A binder for this site on the YdhG-like domain-containing protein faces a mixed chemical problem. Nonpolar side chains lie exposed on the target's strands, while the surrounding rim presents lysines, hydroxyl groups and loop backbone. Covering such a surface displaces water from greasy and polar groups alike.

The target sequence is: MTPPSQLDQFLASYDEQIIYNALVLRELVISTLPDITEQIDVSAKMIAYCYGNKYAELICVIIPSKKGLKLGFNRGTSLPDPNGLLKGTGKISRYVEIKKTEDIQDPAVKVLIEEGLKLYREQITK

The starting design, an 87-residue minibinder, is: MEALVRSFSRRQRRALSRRLRRAAMRAQRRELMADEGDDELEDDGAGADGAGDPAVNEVVDYMARLAPADVPEFFSEVYTLEEILSQ

Modelled complex:
Amino acid sequence: MTPPSQLDQFLASYDEQIIYNALVLRELVISTLPDITEQIDVSAKMIAYCYGNKYAELICVIIPSKKGLKLGFNRGTSLPDPNGLLKGTGKISRYVEIKKTEDIQDPAVKVLIEEGLKLYREQITK
Amino acid sequence: MEALVRSFSRRQRRALSRRLRRAAMRAQRRELMADEGDDELEDDGAGADGAGDPAVNEVVDYMARLAPADVPEFFSEVYTLEEILSQ
């Protein structure tokens, strides 16, 4: 019997559809971002994807909640968003709202993740 | 304050970094969830991490009081300024 992973334990309290969508979204993020570090942040109740510990090294976060699932970008106002997927009221952060599995299949979601990586790479070369 | 932070051991630097990152990540979640009224996070400042180290606590308290323009440059090597001060 394999013990539950930290990811399994983190997701266990959410509705089954939210868990499923979180895992599908997770696979998209990991497959899109080479060598990305995944950090299960129990204190902030989110899954962080980063290349280091500094804020500029954070690419995106997955935020499950009782009502749904968000893919967050800490510098979302700096991302190109020609398809209008980004929502939010933060000063610099934005998110994509995921209501159903098909939302994750929209190619624009993967493009936003790629643009997040591009923004990070531009910042570390300065 | 600079002399104090520069004198920190590797353990103290890790504790300080973890506490500031924890606060920044919690603030980010709150910002991203603000339009939904989701209140799943409790108000919890220094929690479980390093609360017993008075020198680390002093630096955390000092940083919490600063305006963004007042943050000393030596912190930029370890911490993001936006995460430390205000959003």

All structures and outcomes here are predictions, with no binding measurements behind them.

At the start, the binder works mostly through helix 2. Its L32 sits among target I63, G72, S93, R94 and Y95, and its M25 rests on target M46 and L58. Binder R26 and R29 hydrogen-bond to the target backbone from S43 to K45, while binder D35 and E36 form salt bridges with target K70. Each trial is compared with the reference, meaning the best design so far.

Trial 1, Q28L+L32D+V56I, makes the modelled interaction much weaker. In the reference, binder Q28 lies against target N74, binder L32 occupies the patch around target I63, and V56 in helix 3 has no lasting contact. The variant cannot be placed reliably on the target. Putting a carboxylate on a largely nonpolar patch is a likely cause, though the mutations are not separated.

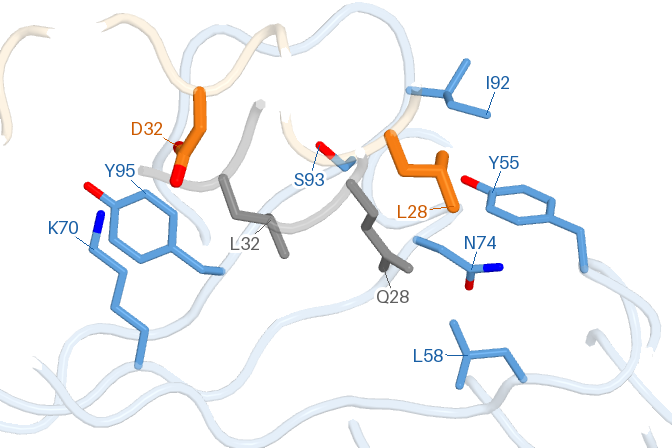
L32D and Q28L, overlaid on the reference pose near target K70, N74, S93 and Y95, with old side chains gray, new ones orange and target residues blue. Only one of the repeated predictions is pictured each time, with dashes for its possible hydrogen bonds; the description keeps to bonds found in a majority of the models.

In trial 2, L41N is far inferior by the score. Binder L41, in the loop after helix 2, leans on target A44 and K45, and with asparagine there no dependable binding mode emerges. The side chains are similar in size, so the inference is that this spot needs leucine's nonpolar surface and shape, perhaps to hold the loop against the target.

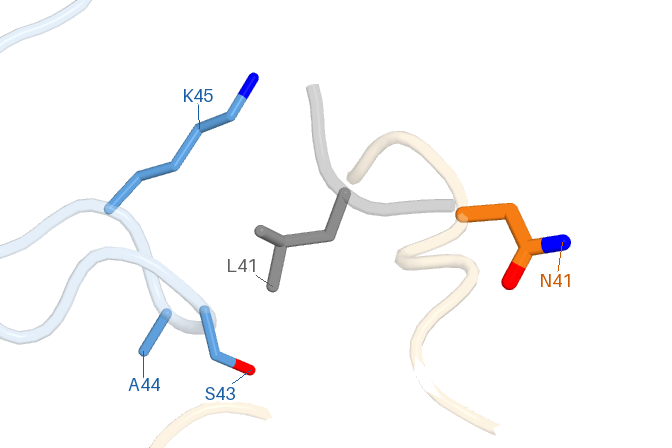
L41N, overlaid on the reference pose beside target S43, A44 and K45.

Trial 3 combines R22S+E31T+E77D and leaves the score about level. Binder R22 had hydrogen-bonded to target S43, which serine only grazes. Binder E31 had bonded to target S93 and the K91 backbone, whereas the shorter threonine just brushes target G90 and S93. Binder position 77 has no steady contact either way. Elsewhere, binder R29 gains packing on target K45 and M46 while some other contacts slip, so gains may offset losses. The mutations are not kept.

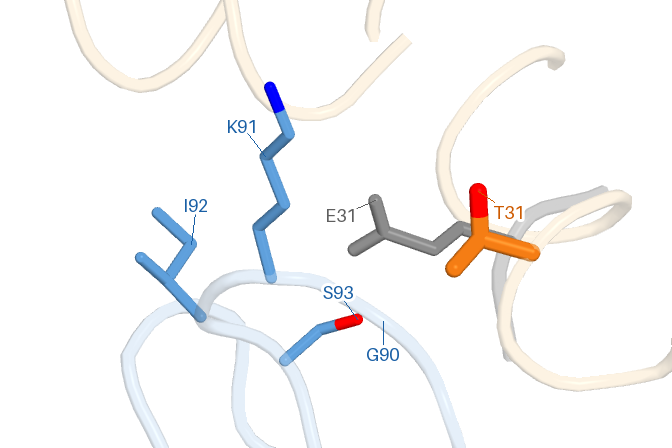
E31T beside target G90, K91, I92 and S93.

R65K, in trial 4, makes no appreciable difference to the modelled interaction. Neither side chain engages the target from this position in helix 3, and the positive charge is preserved. The reference keeps its arginine.

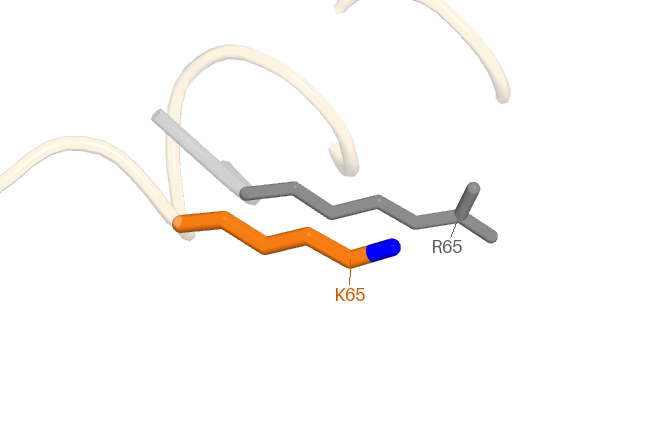
R65K, with no target residue near enough to draw.

Trial 5, R26I+L41F+E77D, is expected to hurt badly. The variant has no trustworthy placement on the target. Isoleucine cannot supply the side-chain hydrogen bonds that binder R26 makes to target S43, and phenylalanine may be too bulky for leucine's place against target A44 and K45. Either could be responsible, while E77D, which alters no reference contact, is a less likely cause.

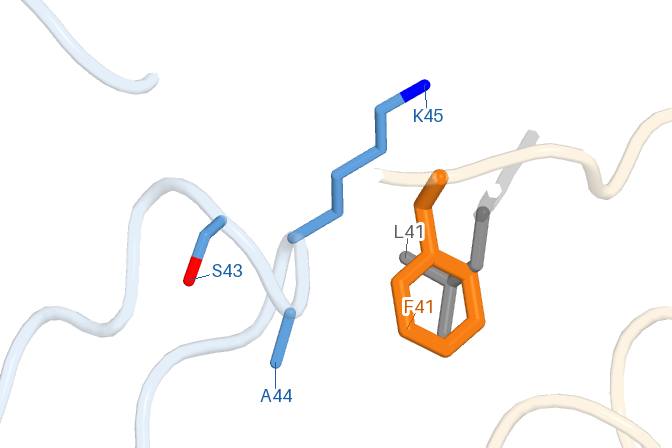
L41F next to target S43, A44 and K45.

With R21A in trial 6, the score is essentially unchanged. Binder R21 hydrogen-bonds to target Q39 and the N53 backbone. Alanine gives up those bonds but touches target Y55, as binder M25 now does too. Exposed hydrogen bonds compete with water and often yield little, so modest nonpolar contact may be enough to replace them. The starting design remains the reference.

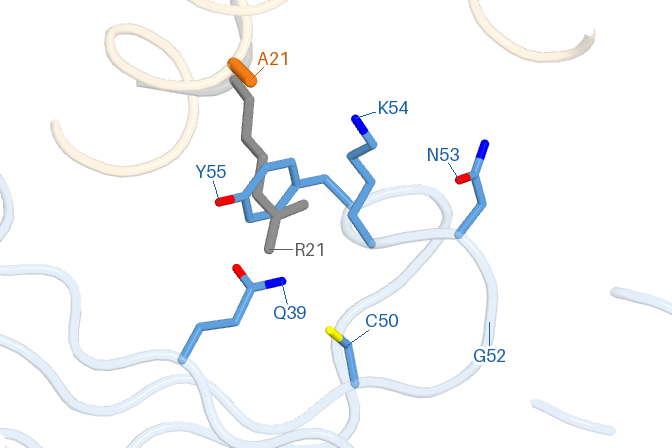
R21A among target Q39, N53 and Y55.

In trial 7, M33L+E40G+L41Y weakens the modelled interaction greatly. Beforehand, binder M33 contacts target I63 and K70, and binder E40 ties the loop to target K45, S65 and K66. Afterwards the position of the binder is uncertain. Glycine may loosen the loop, and tyrosine may fit poorly against target A44 and K45. No mutation is isolated here, but polar and aromatic replacements of binder L41 have now all accompanied a large loss.

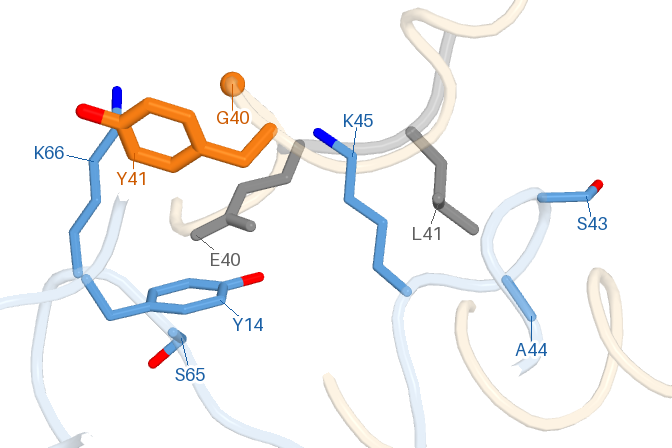
L41Y and E40G, overlaid on the reference pose near target A44, K45, S65 and K66.

Trial 8, Q28L+E36D+E82R, is superior by the score and becomes the reference. Binder L28 keeps glutamine's contact with target N74 and adds M46 and Y55, extending the nonpolar face of helix 2. Binder D36 retains the salt bridge to target K70, and the close approach to the like-charged target E97 is gone. Binder position 82 has no steady partner before or after. Better packing and less repulsion are both plausible, and the credit cannot be divided. The presence of Q28L here also points suspicion for trial 1 toward L32D.

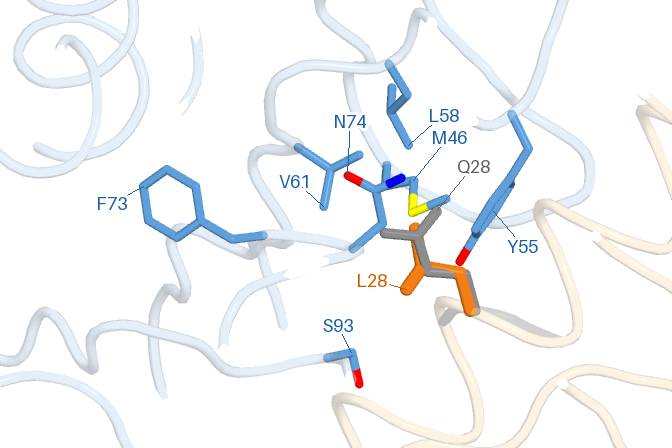
Q28L among target M46, Y55, L58 and N74.

Trial 9 introduces D70N, and the modelled interaction gets stronger. This binder loop residue makes no persistent target contact in either form, yet binder E31 gains hydrogen bonds to the backbone of target K91, I92 and S93 relative to the reference. Removing a negative charge may let the binder settle differently against that target loop, but any such effect is indirect. N70 is carried forward.

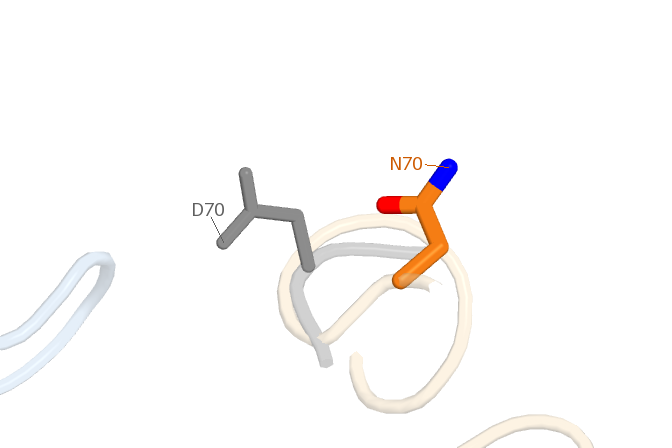
D70N, with the old binder overlaid on the new pose and no target residue near enough to draw.

F75T, in trial 10, is expected to hurt. In the current reference, F75 on binder helix 4 lies against target Y55 and I92. Threonine reaches neither, and binder E31 loses its bonds to the backbone of target I92 and S93. The ring appears both to cover nonpolar surface and to support the polar contacts nearby.

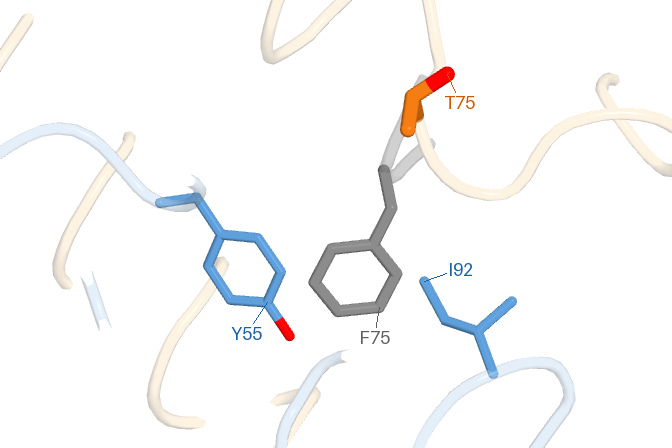
F75T facing target Y55 and I92.

In trial 11, L32I scores on a par with the reference and is not adopted. Isoleucine keeps the packing against target I63, G72, S93 and Y95 and the backbone hydrogen bond to target K70, missing only target R94. The patch evidently accepts different branching when size and aliphatic character are preserved.

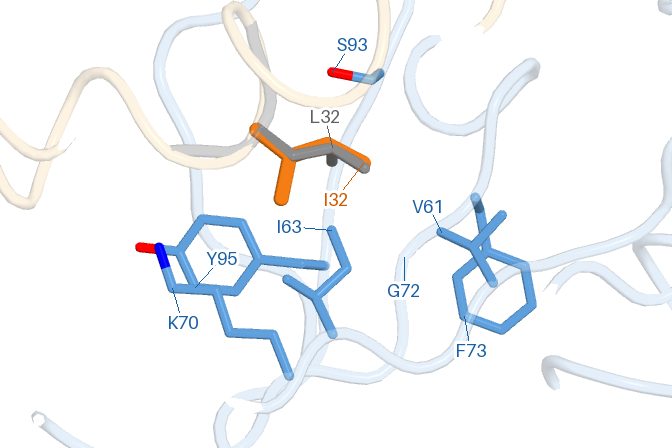
L32I among target I63, G72, S93 and Y95.

Trial 12, E31Q, gives a weaker modelled interaction. Glutamine still touches target G90 and bonds to the S93 side chain, but glutamate's bonds to the target backbone from K91 to S93 disappear. A carboxylate accepts hydrogen bonds on both oxygens, which probably suits a run of backbone NH groups better than an amide does. The tolerance of threonine in trial 3 came alongside other mutations, in a design where this network was less developed.

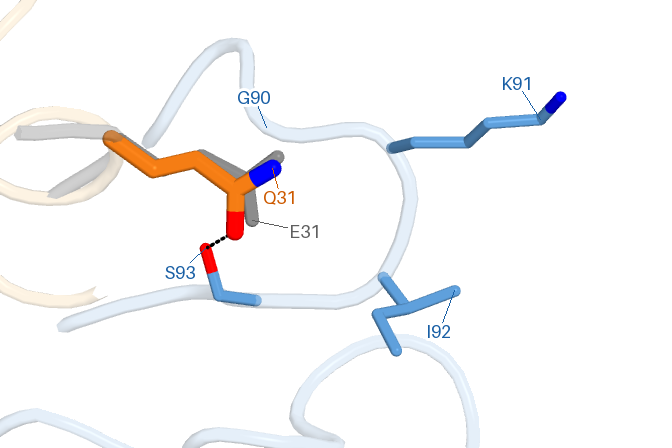
E31Q beside target G90, K91, I92 and S93.

With F75Y in trial 13, the design is inferior by the score. Tyrosine still meets target Y55 and I92, but binder M25 and V78 both lose contact with Y55, and binder E31 loses its bond to the I92 backbone. The added hydroxyl seems to disturb the fit of its neighbours, so an aromatic ring alone does not guarantee a match.

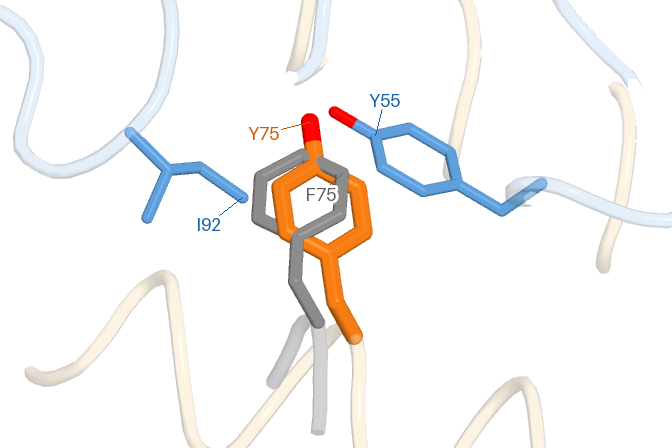
F75Y facing target Y55 and I92.

Trial 14 makes L28D+R29H+E83R, and the modelled interaction becomes far weaker. No reliable complex is predicted. Aspartate puts a charge where binder L28 covers target M46 and Y55, and histidine probably lacks the reach with which binder R29 bonds to the backbone of target A44 and K45. E83R also reverses a charge on helix 4. Their separate costs are unknown.

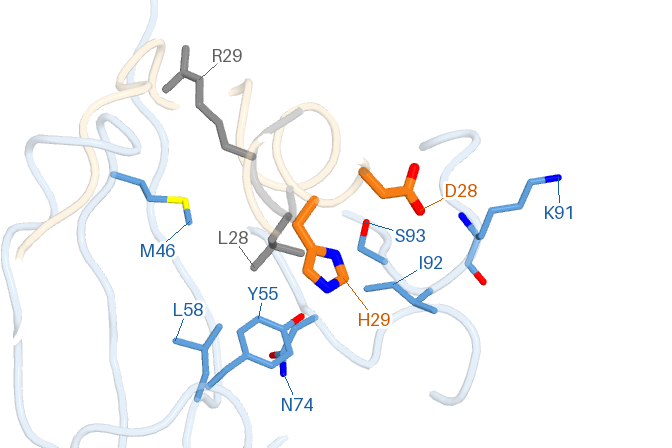
L28D and R29H, overlaid on the reference pose near target M46, Y55, L58 and N74.

In trial 15, V78A is expected to hurt. Binder V78, on helix 4, touches target Y55, and alanine falls short of it. Binder Y79 also comes away from target A56, and binder E31 loses bonds to the backbone of target I92 and S93. As with F75T, trimming this face of the helix appears to loosen contacts beyond the mutated site.

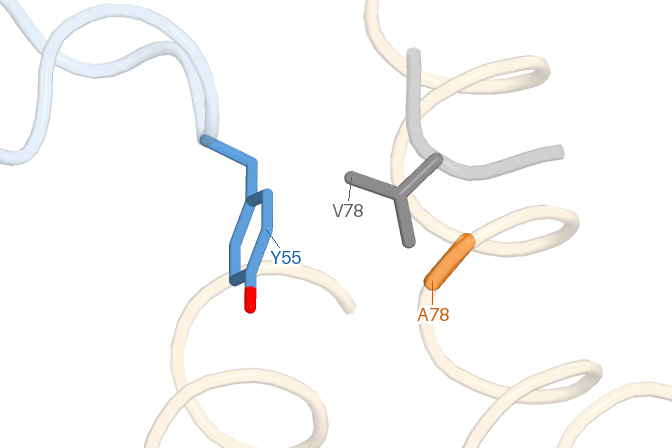
V78A next to target Y55.

Trial 16, R21H+L32E+L85M, is inferior to the reference by the score. Binder H21 only skims target Q39, D41 and Y55, without arginine's hydrogen bonds. Binder E32 finds a bond to the target F73 backbone but gives up leucine's packing on target G72 and Y95, and binder position 85 loses a glancing contact with target K54. Since alanine was tolerated at binder position 21, the cost of burying a charge at 32 is the likeliest explanation, though it is not tested alone.

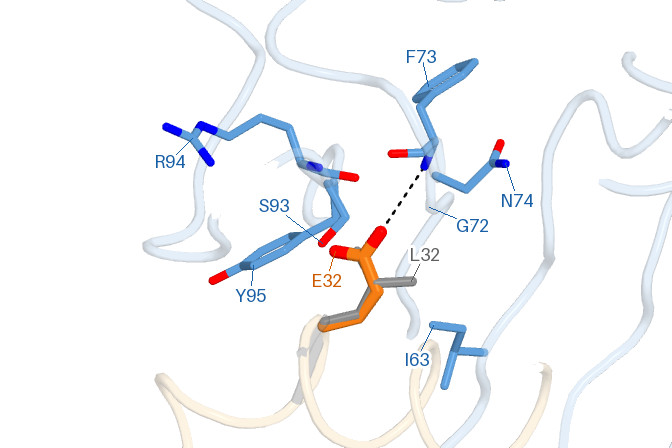
L32E among target I63, G72, F73 and Y95.

L32Y, in trial 17, weakens the modelled interaction sharply. Tyrosine reaches target M46, V61 and F73 and hydrogen-bonds to the backbone of F73 and N74, while leaving target R94 and Y95. Meanwhile binder F75 and V78 lose their hold on target Y55. The larger ring probably shifts the way the binder sits, so its new local contacts come at the expense of helix 4.

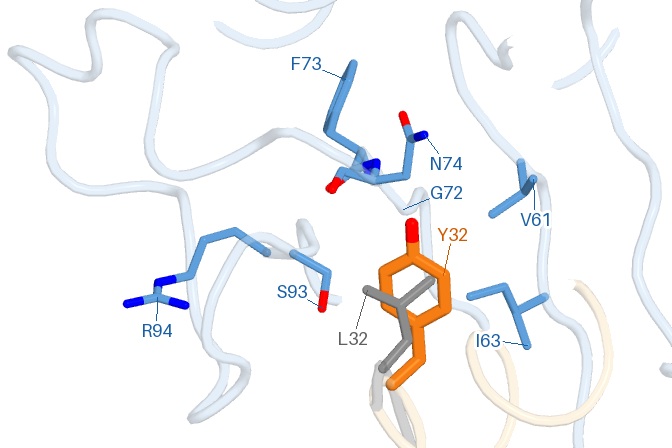
L32Y among target V61, I63, F73 and N74.

Trial 18 tests M25W, which is expected to hurt. Binder M25 lies across target M46, Y55 and L58. Tryptophan keeps M46 and L58 and adds target D41 and A48, but it loses target Y55, as do binder F75 and Y79. A flexible methionine may leave room for both helices to gather around that tyrosine in a way that a rigid indole does not.

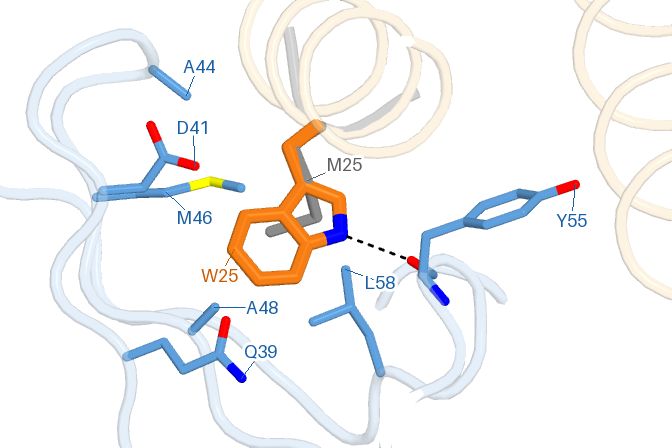
M25W among target D41, M46, A48, Y55 and L58.

In trial 19, R82Q makes the modelled interaction much stronger and is kept. In the reference as it now stands, binder R82 contacts target K54 and A56 and forms a salt bridge with target E57. Glutamine gives up that bridge, stays against K54 and hydrogen-bonds to the target Y55 backbone, while binder E83 gains a salt bridge with K54. A reasonable reading is that a shorter, neutral side chain suits the backbone here and leaves the lysine free to pair with the neighbouring glutamate.

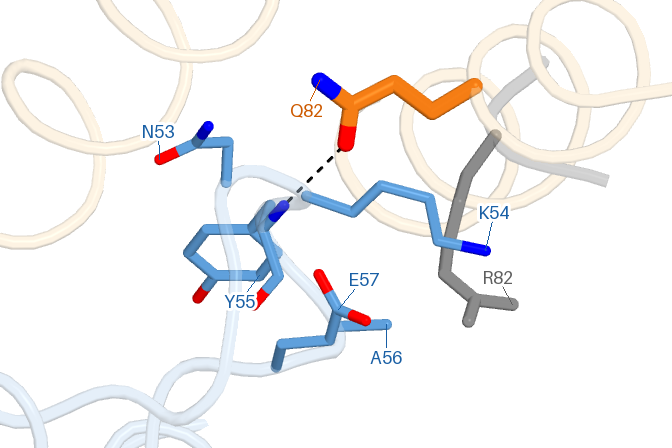
R82Q beside target K54, Y55, A56 and E57.

The best design overall carries Q28L+E36D+D70N+E82Q and is far superior to the start by the score. Its sequence is: MEALVRSFSRRQRRALSRRLRRAAMRALRRELMADDGDDELEDDGAGADGAGDPAVNEVVDYMARLAPANVPEFFSEVYTLQEILSQ

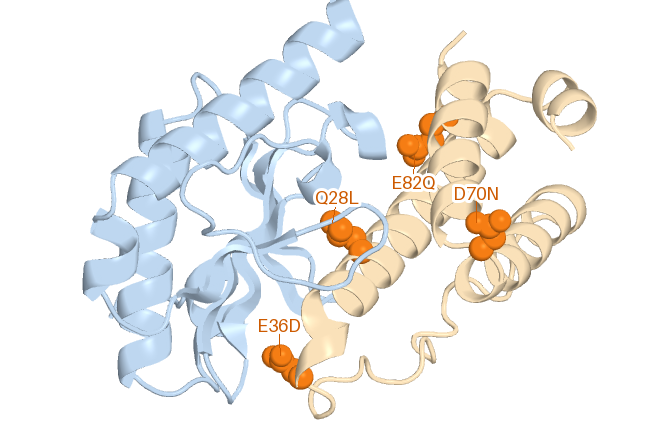
The whole final complex, with the target pale blue, the binder pale orange and the side chains that differ from the start as orange spheres.

The predictions favor a binder whose helix 2 lays medium-sized nonpolar side chains on this target. Binder position 32 does best with leucine or isoleucine against target I63, G72 and Y95, position 25 with methionine over tryptophan, and position 28 probably with leucine against target M46. Leucine at binder position 41 is favored beside target A44 and K45. On helix 4, F75 and V78 pack around target Y55, and losing contact with that tyrosine repeatedly accompanies a poorer prediction.

Around this core, the predictions favor a glutamate at binder position 31 for the target backbone from K91 to S93, an acid at 36 for target K70, and glutamine at 82 with E83 alongside for target K54 and the Y55 backbone. Asparagine is preferred to aspartate at binder position 70, despite making no direct contact. Binder R26 and R29 look worth retaining, although neither is changed alone, whereas R21 and R65 tolerate the single substitutions tried. The changes to avoid are acids at binder positions 28 and 32, large rings at 25 and 32, polar or aromatic replacements at 41, an amide at 31, an added hydroxyl at 75, and smaller side chains at 75 and 78.